A tryptophan in a loop marks one side of the binding site on this target, a DUF3368 domain-containing protein. The binder is an 87-residue minibinder that meets it mainly through two helices.

Target sequence: MPVVSDSTPLIHLAKIDRLELLREFFGEIIIPEAVYRECVLEGGNSEDALAIKNAKWIKVEKISDEKLKRALMLELDEGESEAIVLAIERNAELILIDDYDGREVARALGLKVVGTIGILLKAKLLGKIKSLREELERLKATGFWLSEEFYERILKETGEL

Starting binder: MKKKKKEKKKKKIEKFLKKLEEFLEMLEKKVKEVEKKLEKAKKKGVKNGKELEKKLRDLKEMISDAQDVLEFNKVVGIEELEEEEEE

Co-folded model of the target and the binder:
Amino acid sequence: MPVVSDSTPLIHLAKIDRLELLREFFGEIIIPEAVYRECVLEGGNSEDALAIKNAKWIKVEKISDEKLKRALMLELDEGESEAIVLAIERNAELILIDDYDGREVARALGLKVVGTIGILLKAKLLGKIKSLREELERLKATGFWLSEEFYERILKETGEL
Amino acid sequence: MKKKKKEKKKKKIEKFLKKLEEFLEMLEKKVKEVEKKLEKAKKKGVKNGKELEKKLRDLKEMISDAQDVLEFNKVVGIEELEEEEEE
Repeated sequence: MPVVSDSTPLIHLAKIDRLELLREFFGEIIIPEAVYRECVLEGGNSEDALAIKNAKWIKVEKISDEKLKRALMLELDEGESEAIVLAIERNAELILIDDYDGREVARALGLKVVGTIGILLKAKLLGKIKSLREELERLKATGFWLSEEFYERILKETGEL
Repeated sequence: MKKKKKEKKKKKIEKFLKKLEEFLEMLEKKVKEVEKKLEKAKKKGVKNGKELEKKLRDLKEMISDAQDVLEFNKVVGIEELEEEEEE
């Protein structure tokens, strides 16, 4: 079953040099055209845009249901809307999405959701990264918002506080 | 032995997930408390409604993050441990 991603998990993981975690967990992932434009074409020559562009295991696919996309865009941006449509059309096992509103809509539509924090935590629990704290600090430095209370809680429970 | 090492790791992950579930339950209780305070503030016209709305948003974000972590790490973590066992 495929895994579909919105833009933000790709961009943030690429910025902290952890994009490869997605390949390790899922093999190939698919993204809609709007996500590719946002991550790669609009990113220019940034290091994260080039990393995403060069990831041959990220496949771009088209959506068919433009009416559902337009309905979703009443609440969500274009990338999120296309990612959710694509996930429905492909019977995706998971959708990767960080935005609160996007995650809630995806869950309401019956999709299983994962965000950047979930990816990093799983990597820590399986021993793929040495320090969850260091990765979360890098993530925060990219502008990713994370509540201090949640940050402290997951570090406490993984033995890094 | 490999079997004992994987079982110990599985129990550690399960203990972590249980504590996160307890944290989620606590956050849900806090949401209800803040919602109650916000309702009273609106009825009395007290100035702290904006601060309570921000707190409510922050709590809901944490709940969403905790739910995400629980769902992803419950299923996939167990499967990977089982796949590492030799036949």

Every structure and outcome here is computed, and none is measured. Each variant mutates the best binder so far, the reference, and is compared with it. Because mutations come in groups, explanations are inferences.

## Variant 1

Note on L20I, F23Y, F72K and V76F: predicted binding goes down. The binder's Phe72, on helix 2, fills a hydrophobic pocket formed by the target's Phe26, Leu94, Val114, Gly118, Ile119 and Lys122. Lysine abandons most of it for target Leu121, Lys122 and Leu125, and the binder shifts. The new Phe76 reaches target Phe26 but loses a backbone hydrogen bond, while Tyr23 loses target Phe150. Emptying the pocket is probably costly.

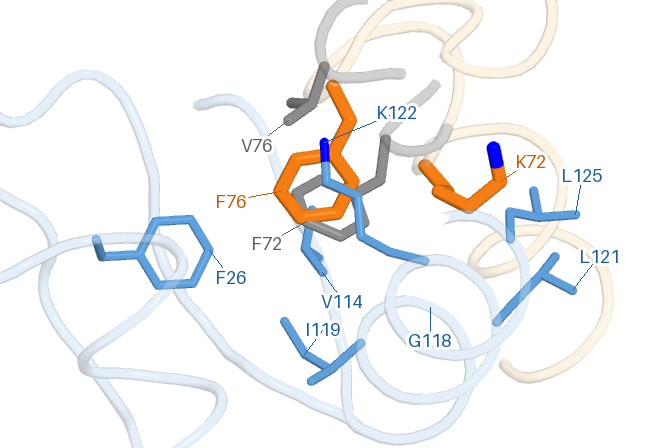
F72K and V76F near target Phe26, Val114 and Lys122, with old side chains gray, new ones orange and target residues blue. Each close-up shows one of several predicted models, with close polar atoms joined by dashes; the text goes by what most predictions agree on, which may be fewer bonds.

## Variant 2

Note re K30L, F72Y and E80D: sharply weakens predicted affinity. No reliable bound arrangement emerges, so there are no new contacts to inspect. Leucine cannot keep the binder's Lys30 salt bridge to target Glu149, and tyrosine would bring a hydroxyl into the hydrophobic pocket. Either could matter.

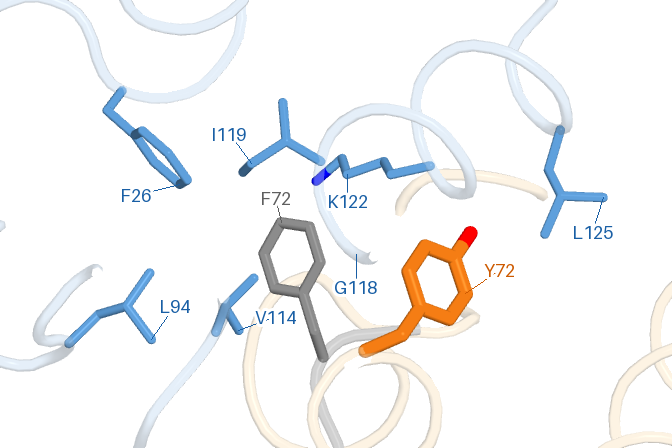
F72Y with target Phe26, Leu94, Val114 and Ile119.

## Variant 3

Tried K30V, F72W and G77M; binding drops steeply, per model. Again the binder cannot be placed with confidence. Tryptophan may be too bulky for the pocket, but this variant also removes the charge at binder position 30, so the causes remain tangled.

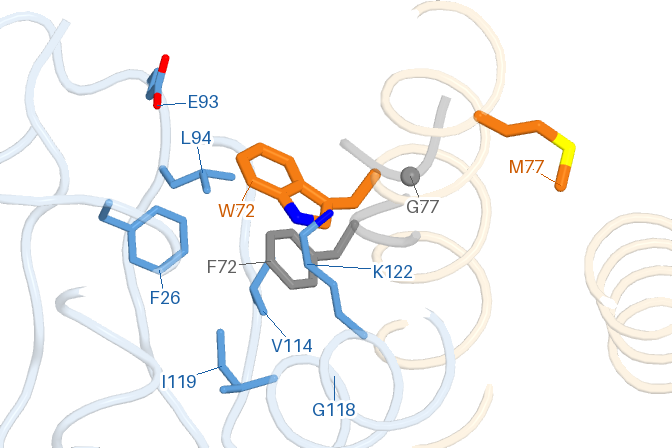
F72W and G77M with target Phe26, Glu93 and Leu94.

## Variant 4

Note on L20E, M62F, E71I and V76I: expected binding goes down. The binder's Glu20 gains a salt bridge to target Arg153, but its helix 1 neighbors lose packing on target Phe150, Glu157 and Thr158. On helix 2, Phe62 misses the target's Ser147, which methionine reaches, and Ile71 only grazes the surface. The lost packing may outweigh the new charge pair.

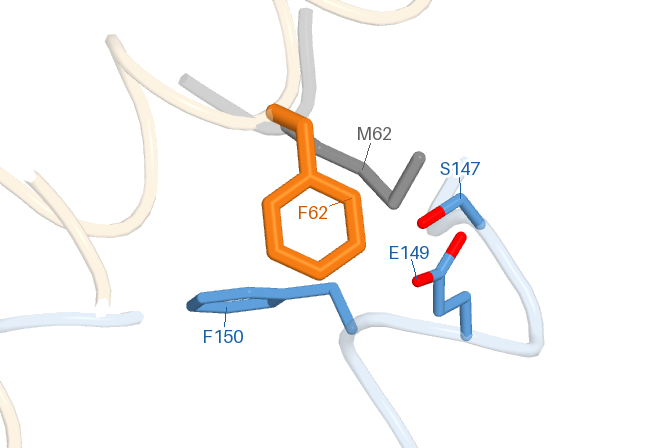
M62F with target Ser147, Glu149 and Phe150.

## Variant 5

Note re K30R, D58E, D65W and L81V: improves predicted affinity. The binder's Asp65 pairs with target Arg103 and touches Phe150. Tryptophan trades that salt bridge for packing across the target's Trp145, Leu146, Ser147 and Phe150, plausibly a good exchange on so aromatic a patch. Binder Arg30 keeps the bridge to target Glu149, and Val81 picks up target Leu126. All four mutations enter the reference.

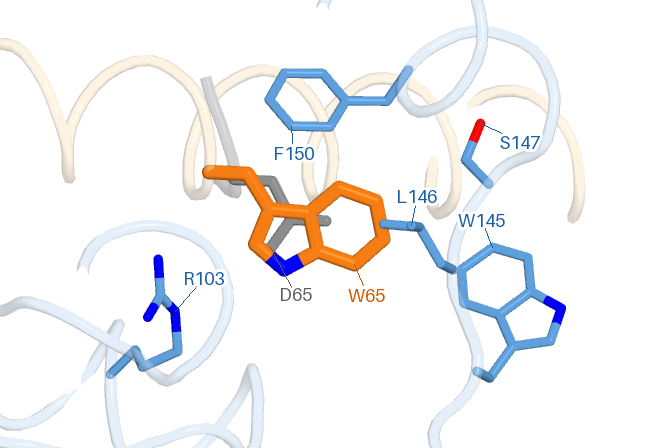
D65W with target Arg103, Trp145, Leu146 and Phe150.

## Variant 6

Tried F23K, E61F, E71D and E85D; binding drops, per model. The binder's Phe23 rests on target Phe150 and Arg153. Lysine finds a salt bridge with target Glu157 but puts positive charge beside Arg153, a likely penalty. The binder shifts and its Arg30 loses target Glu149, although Phe61 adds contact with target Phe150.

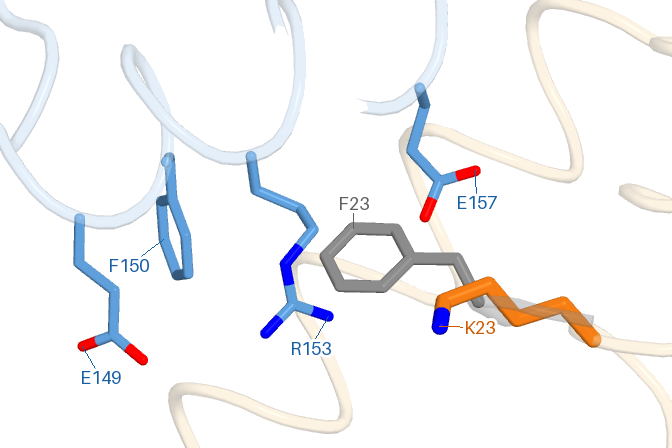
F23K with target Phe150, Arg153 and Glu157.

## Variant 7

Note on F23Y, D68R and E71Y: predicted binding goes far down. No dependable complex is modelled. In the reference, the binder's Asp68 bridges the target's Arg103 and Arg107 and hydrogen-bonds to the Gly115 backbone. Another arginine there should be repelled, making the charge reversal my main suspect.

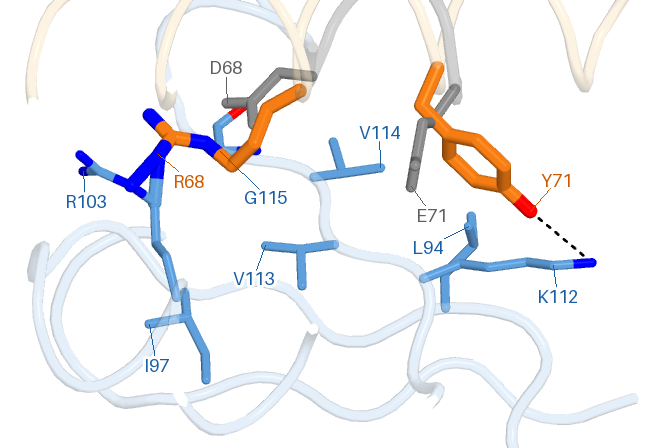
D68R and E71Y with target Arg103, Lys112 and Val114.

## Variant 8

Note re D68Q, N73D and V81M: weakens expected affinity. The binder's Gln68 keeps the hydrogen bond to target Gly115 but loses the arginine salt bridges, and binder Ser64 lets go of target Arg107. Met81 leaves target Leu126. Binder Asp73 turns a hydrogen bond with target Lys122 into a salt bridge, apparently too little compensation.

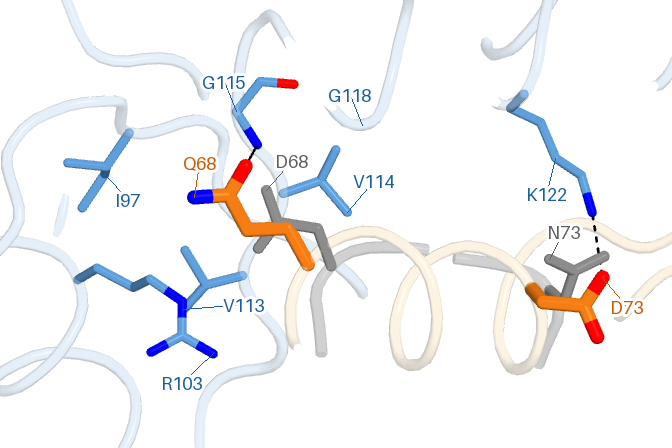
D68Q and N73D with target Arg103, Gly115 and Lys122.

## Variant 9

Tried E71I, F72M and K74E; binding rises, per model. The binder's Met72 holds most of the pocket, giving up target Leu94 and adding Gly118, perhaps helped by its flexibility. Ile71 packs on target Val114, where glutamate only brushes the nearby strand. Binder Glu74 pairs with target Lys112, whereas lysine has no lasting contact. Since E71I also appears in variant 4, its value may depend on its neighbors. These three are carried forward.

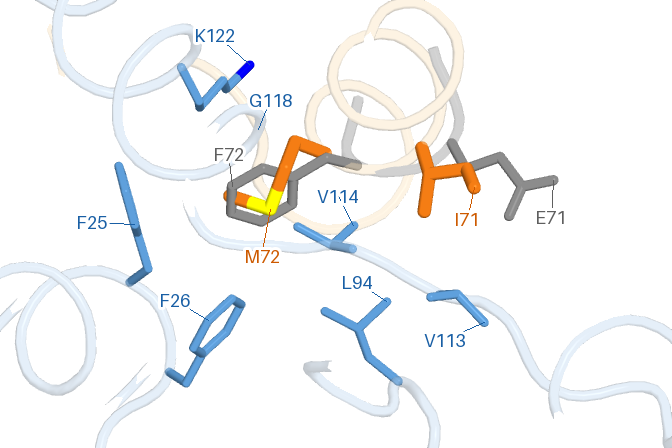
F72M and E71I with target Phe25, Phe26 and Val114.

## Variant 10

Note on S64P, I71L and N73Y: modelled binding goes down sharply. The binder's Ser64 hydrogen-bonds to target Arg103 and Arg107. Proline keeps only a backbone bond to Arg103 and may distort helix 2. Binder Leu71 loosens from target Val114, and Tyr73 swaps its bond to target Lys122 for packing on Leu121 and Leu125. The binder moves, shedding helix 1 contacts.

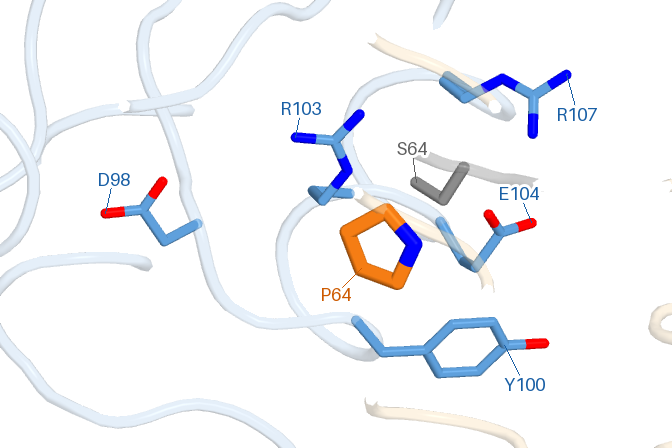
S64P with target Tyr100, Arg103 and Arg107.

## Variant 11

Note re E58D, K60I and M72L: weakens predicted affinity. The binder's Leu72 stays in the pocket but misses target Phe25 and Gly118. Asp58 no longer reaches target Ser147, and Ile60 retains little of lysine's packing on target Tyr100. All three replacements are shorter, so lost reach is a reasonable explanation.

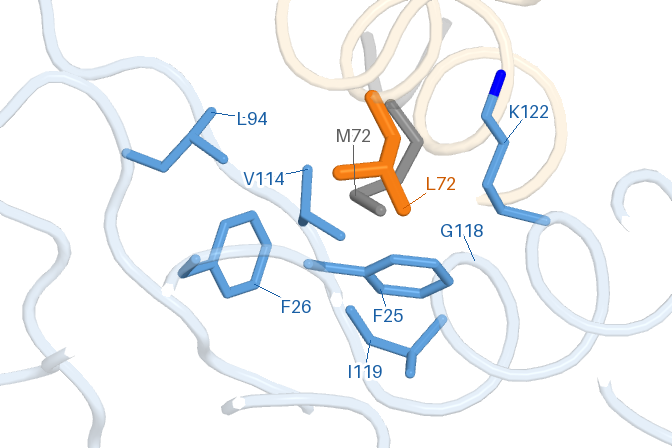
M72L with target Phe25, Phe26 and Gly118.

## Variant 12

Tried F23M, E58R and E61D; binding drops, per model. The binder's Met23 loses target Phe150 and only skims Arg153, suggesting that a flat ring fits better. Binder Arg58 pairs with target Glu149, but Arg30 loses that same partner. The shorter Asp61 comes off target Tyr100.

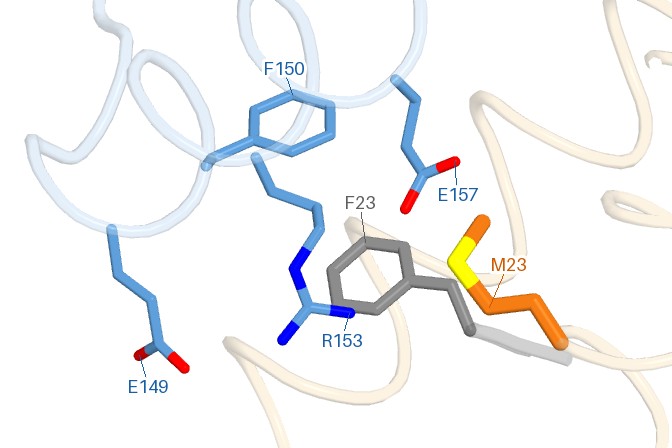
F23M with target Phe150, Arg153 and Glu157.

## Variant 13

Note on I13E, F16Y, F23M and D68N: expected binding goes far down. In the reference, the binder's Ile13 and Phe16 pack on target Leu125. Now all three mutated helix 1 positions disengage and the binder shifts, plausibly because polar groups suit that surface poorly. Binder Asn68 hydrogen-bonds to target Arg103 and Gly115 but cannot form salt bridges.

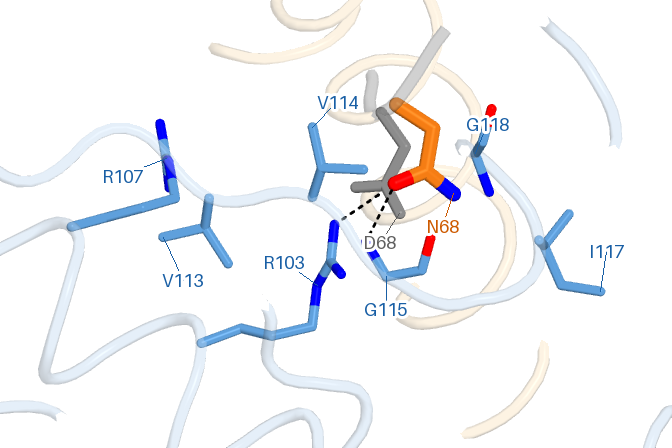
D68N with target Arg103, Arg107 and Gly115.

## Variant 14

Note re K60Q, A66V and N73E: improves predicted affinity. The binder's Glu73 replaces asparagine's hydrogen bond to target Lys122 with a salt bridge plus packing. Aspartate also makes that bridge in variant 8, but this time binder Asp68 is intact. Gln60 keeps target Tyr100, and Val66, like alanine, hardly meets target Phe150. Binder Phe16 also gains target Ile154. This becomes the reference.

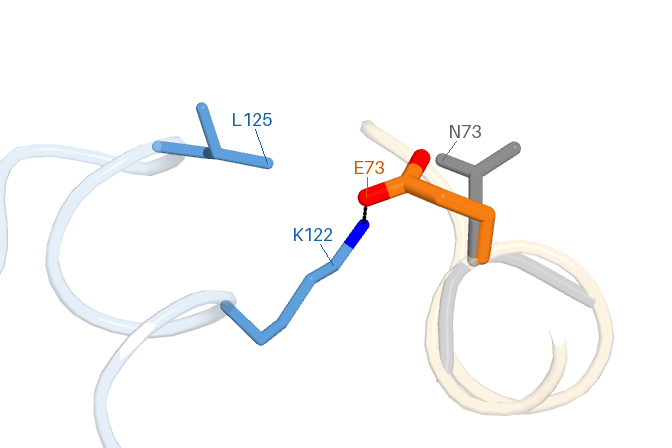
N73E with target Lys122 and Leu125.

## Variant 15

Tried Q60G, V69L, E74P and V81A; binding drops heavily, per model. The binder's Leu69 extends valine's contact with target Leu121 to Lys122 and Leu125. However, Gly60 largely releases target Tyr100, Pro74 loses the bridge to target Lys112, and binder Ile13 leaves target Leu125. Glycine and proline may also destabilize helix 2.

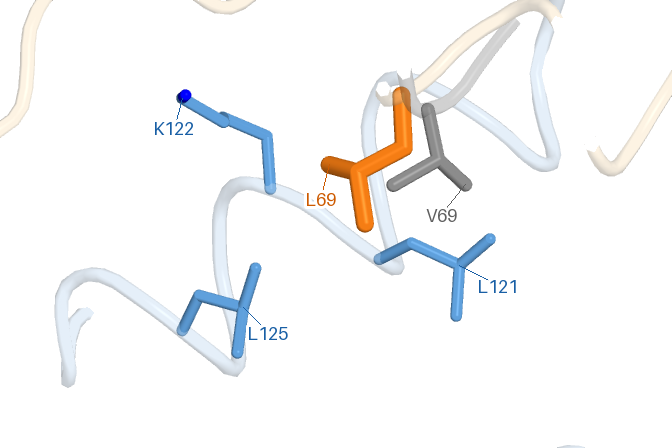
V69L with target Leu121, Lys122 and Leu125.

## What the target wants

The best design is variant 14, which carries K30R, D58E, K60Q, D65W, A66V, E71I, F72M, N73E, K74E and L81V. It is predicted to bind far better than the start, with a confidently modelled interface.

Final binder: MKKKKKEKKKKKIEKFLKKLEEFLEMLEKRVKEVEKKLEKAKKKGVKNGKELEKKLRELQEMISWVQDVLIMEEVVGIEEVEEEEEE

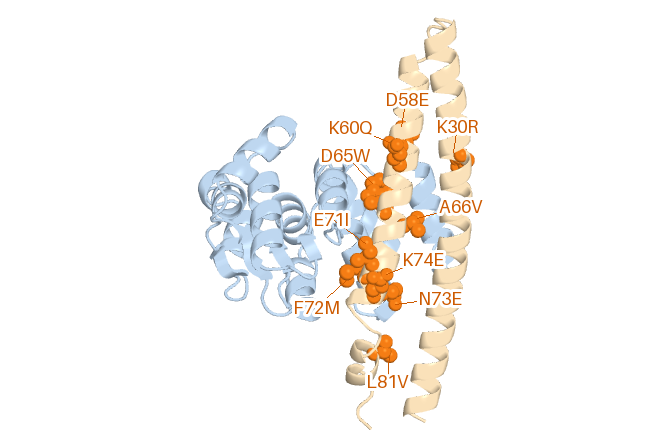
The final complex, with the target pale blue, the binder pale orange and side chains that differ from the start as orange spheres.

On the binder's helix 2, the predictions favor tryptophan at 65 against the target's Trp145 and Phe150, methionine or phenylalanine at 72 in the Phe26 pocket, and isoleucine beside it at 71. They favor Ser64 and Asp68 facing the target's arginines, and glutamates at 73 and 74 for its Lys122 and Lys112. Long side chains at 60 and 61 cover target Tyr100.

On helix 1, they favor hydrophobic Ile13 and Phe16 against target Leu125, Phe23 against target Phe150 and Arg153, and a positive charge at 30 for target Glu149.

With the caveat that no mutation is tested alone, the predictions argue against removing the charge at binder positions 30 or 68, making 72 charged or bulkier, replacing Phe23, and putting proline or glycine into helix 2.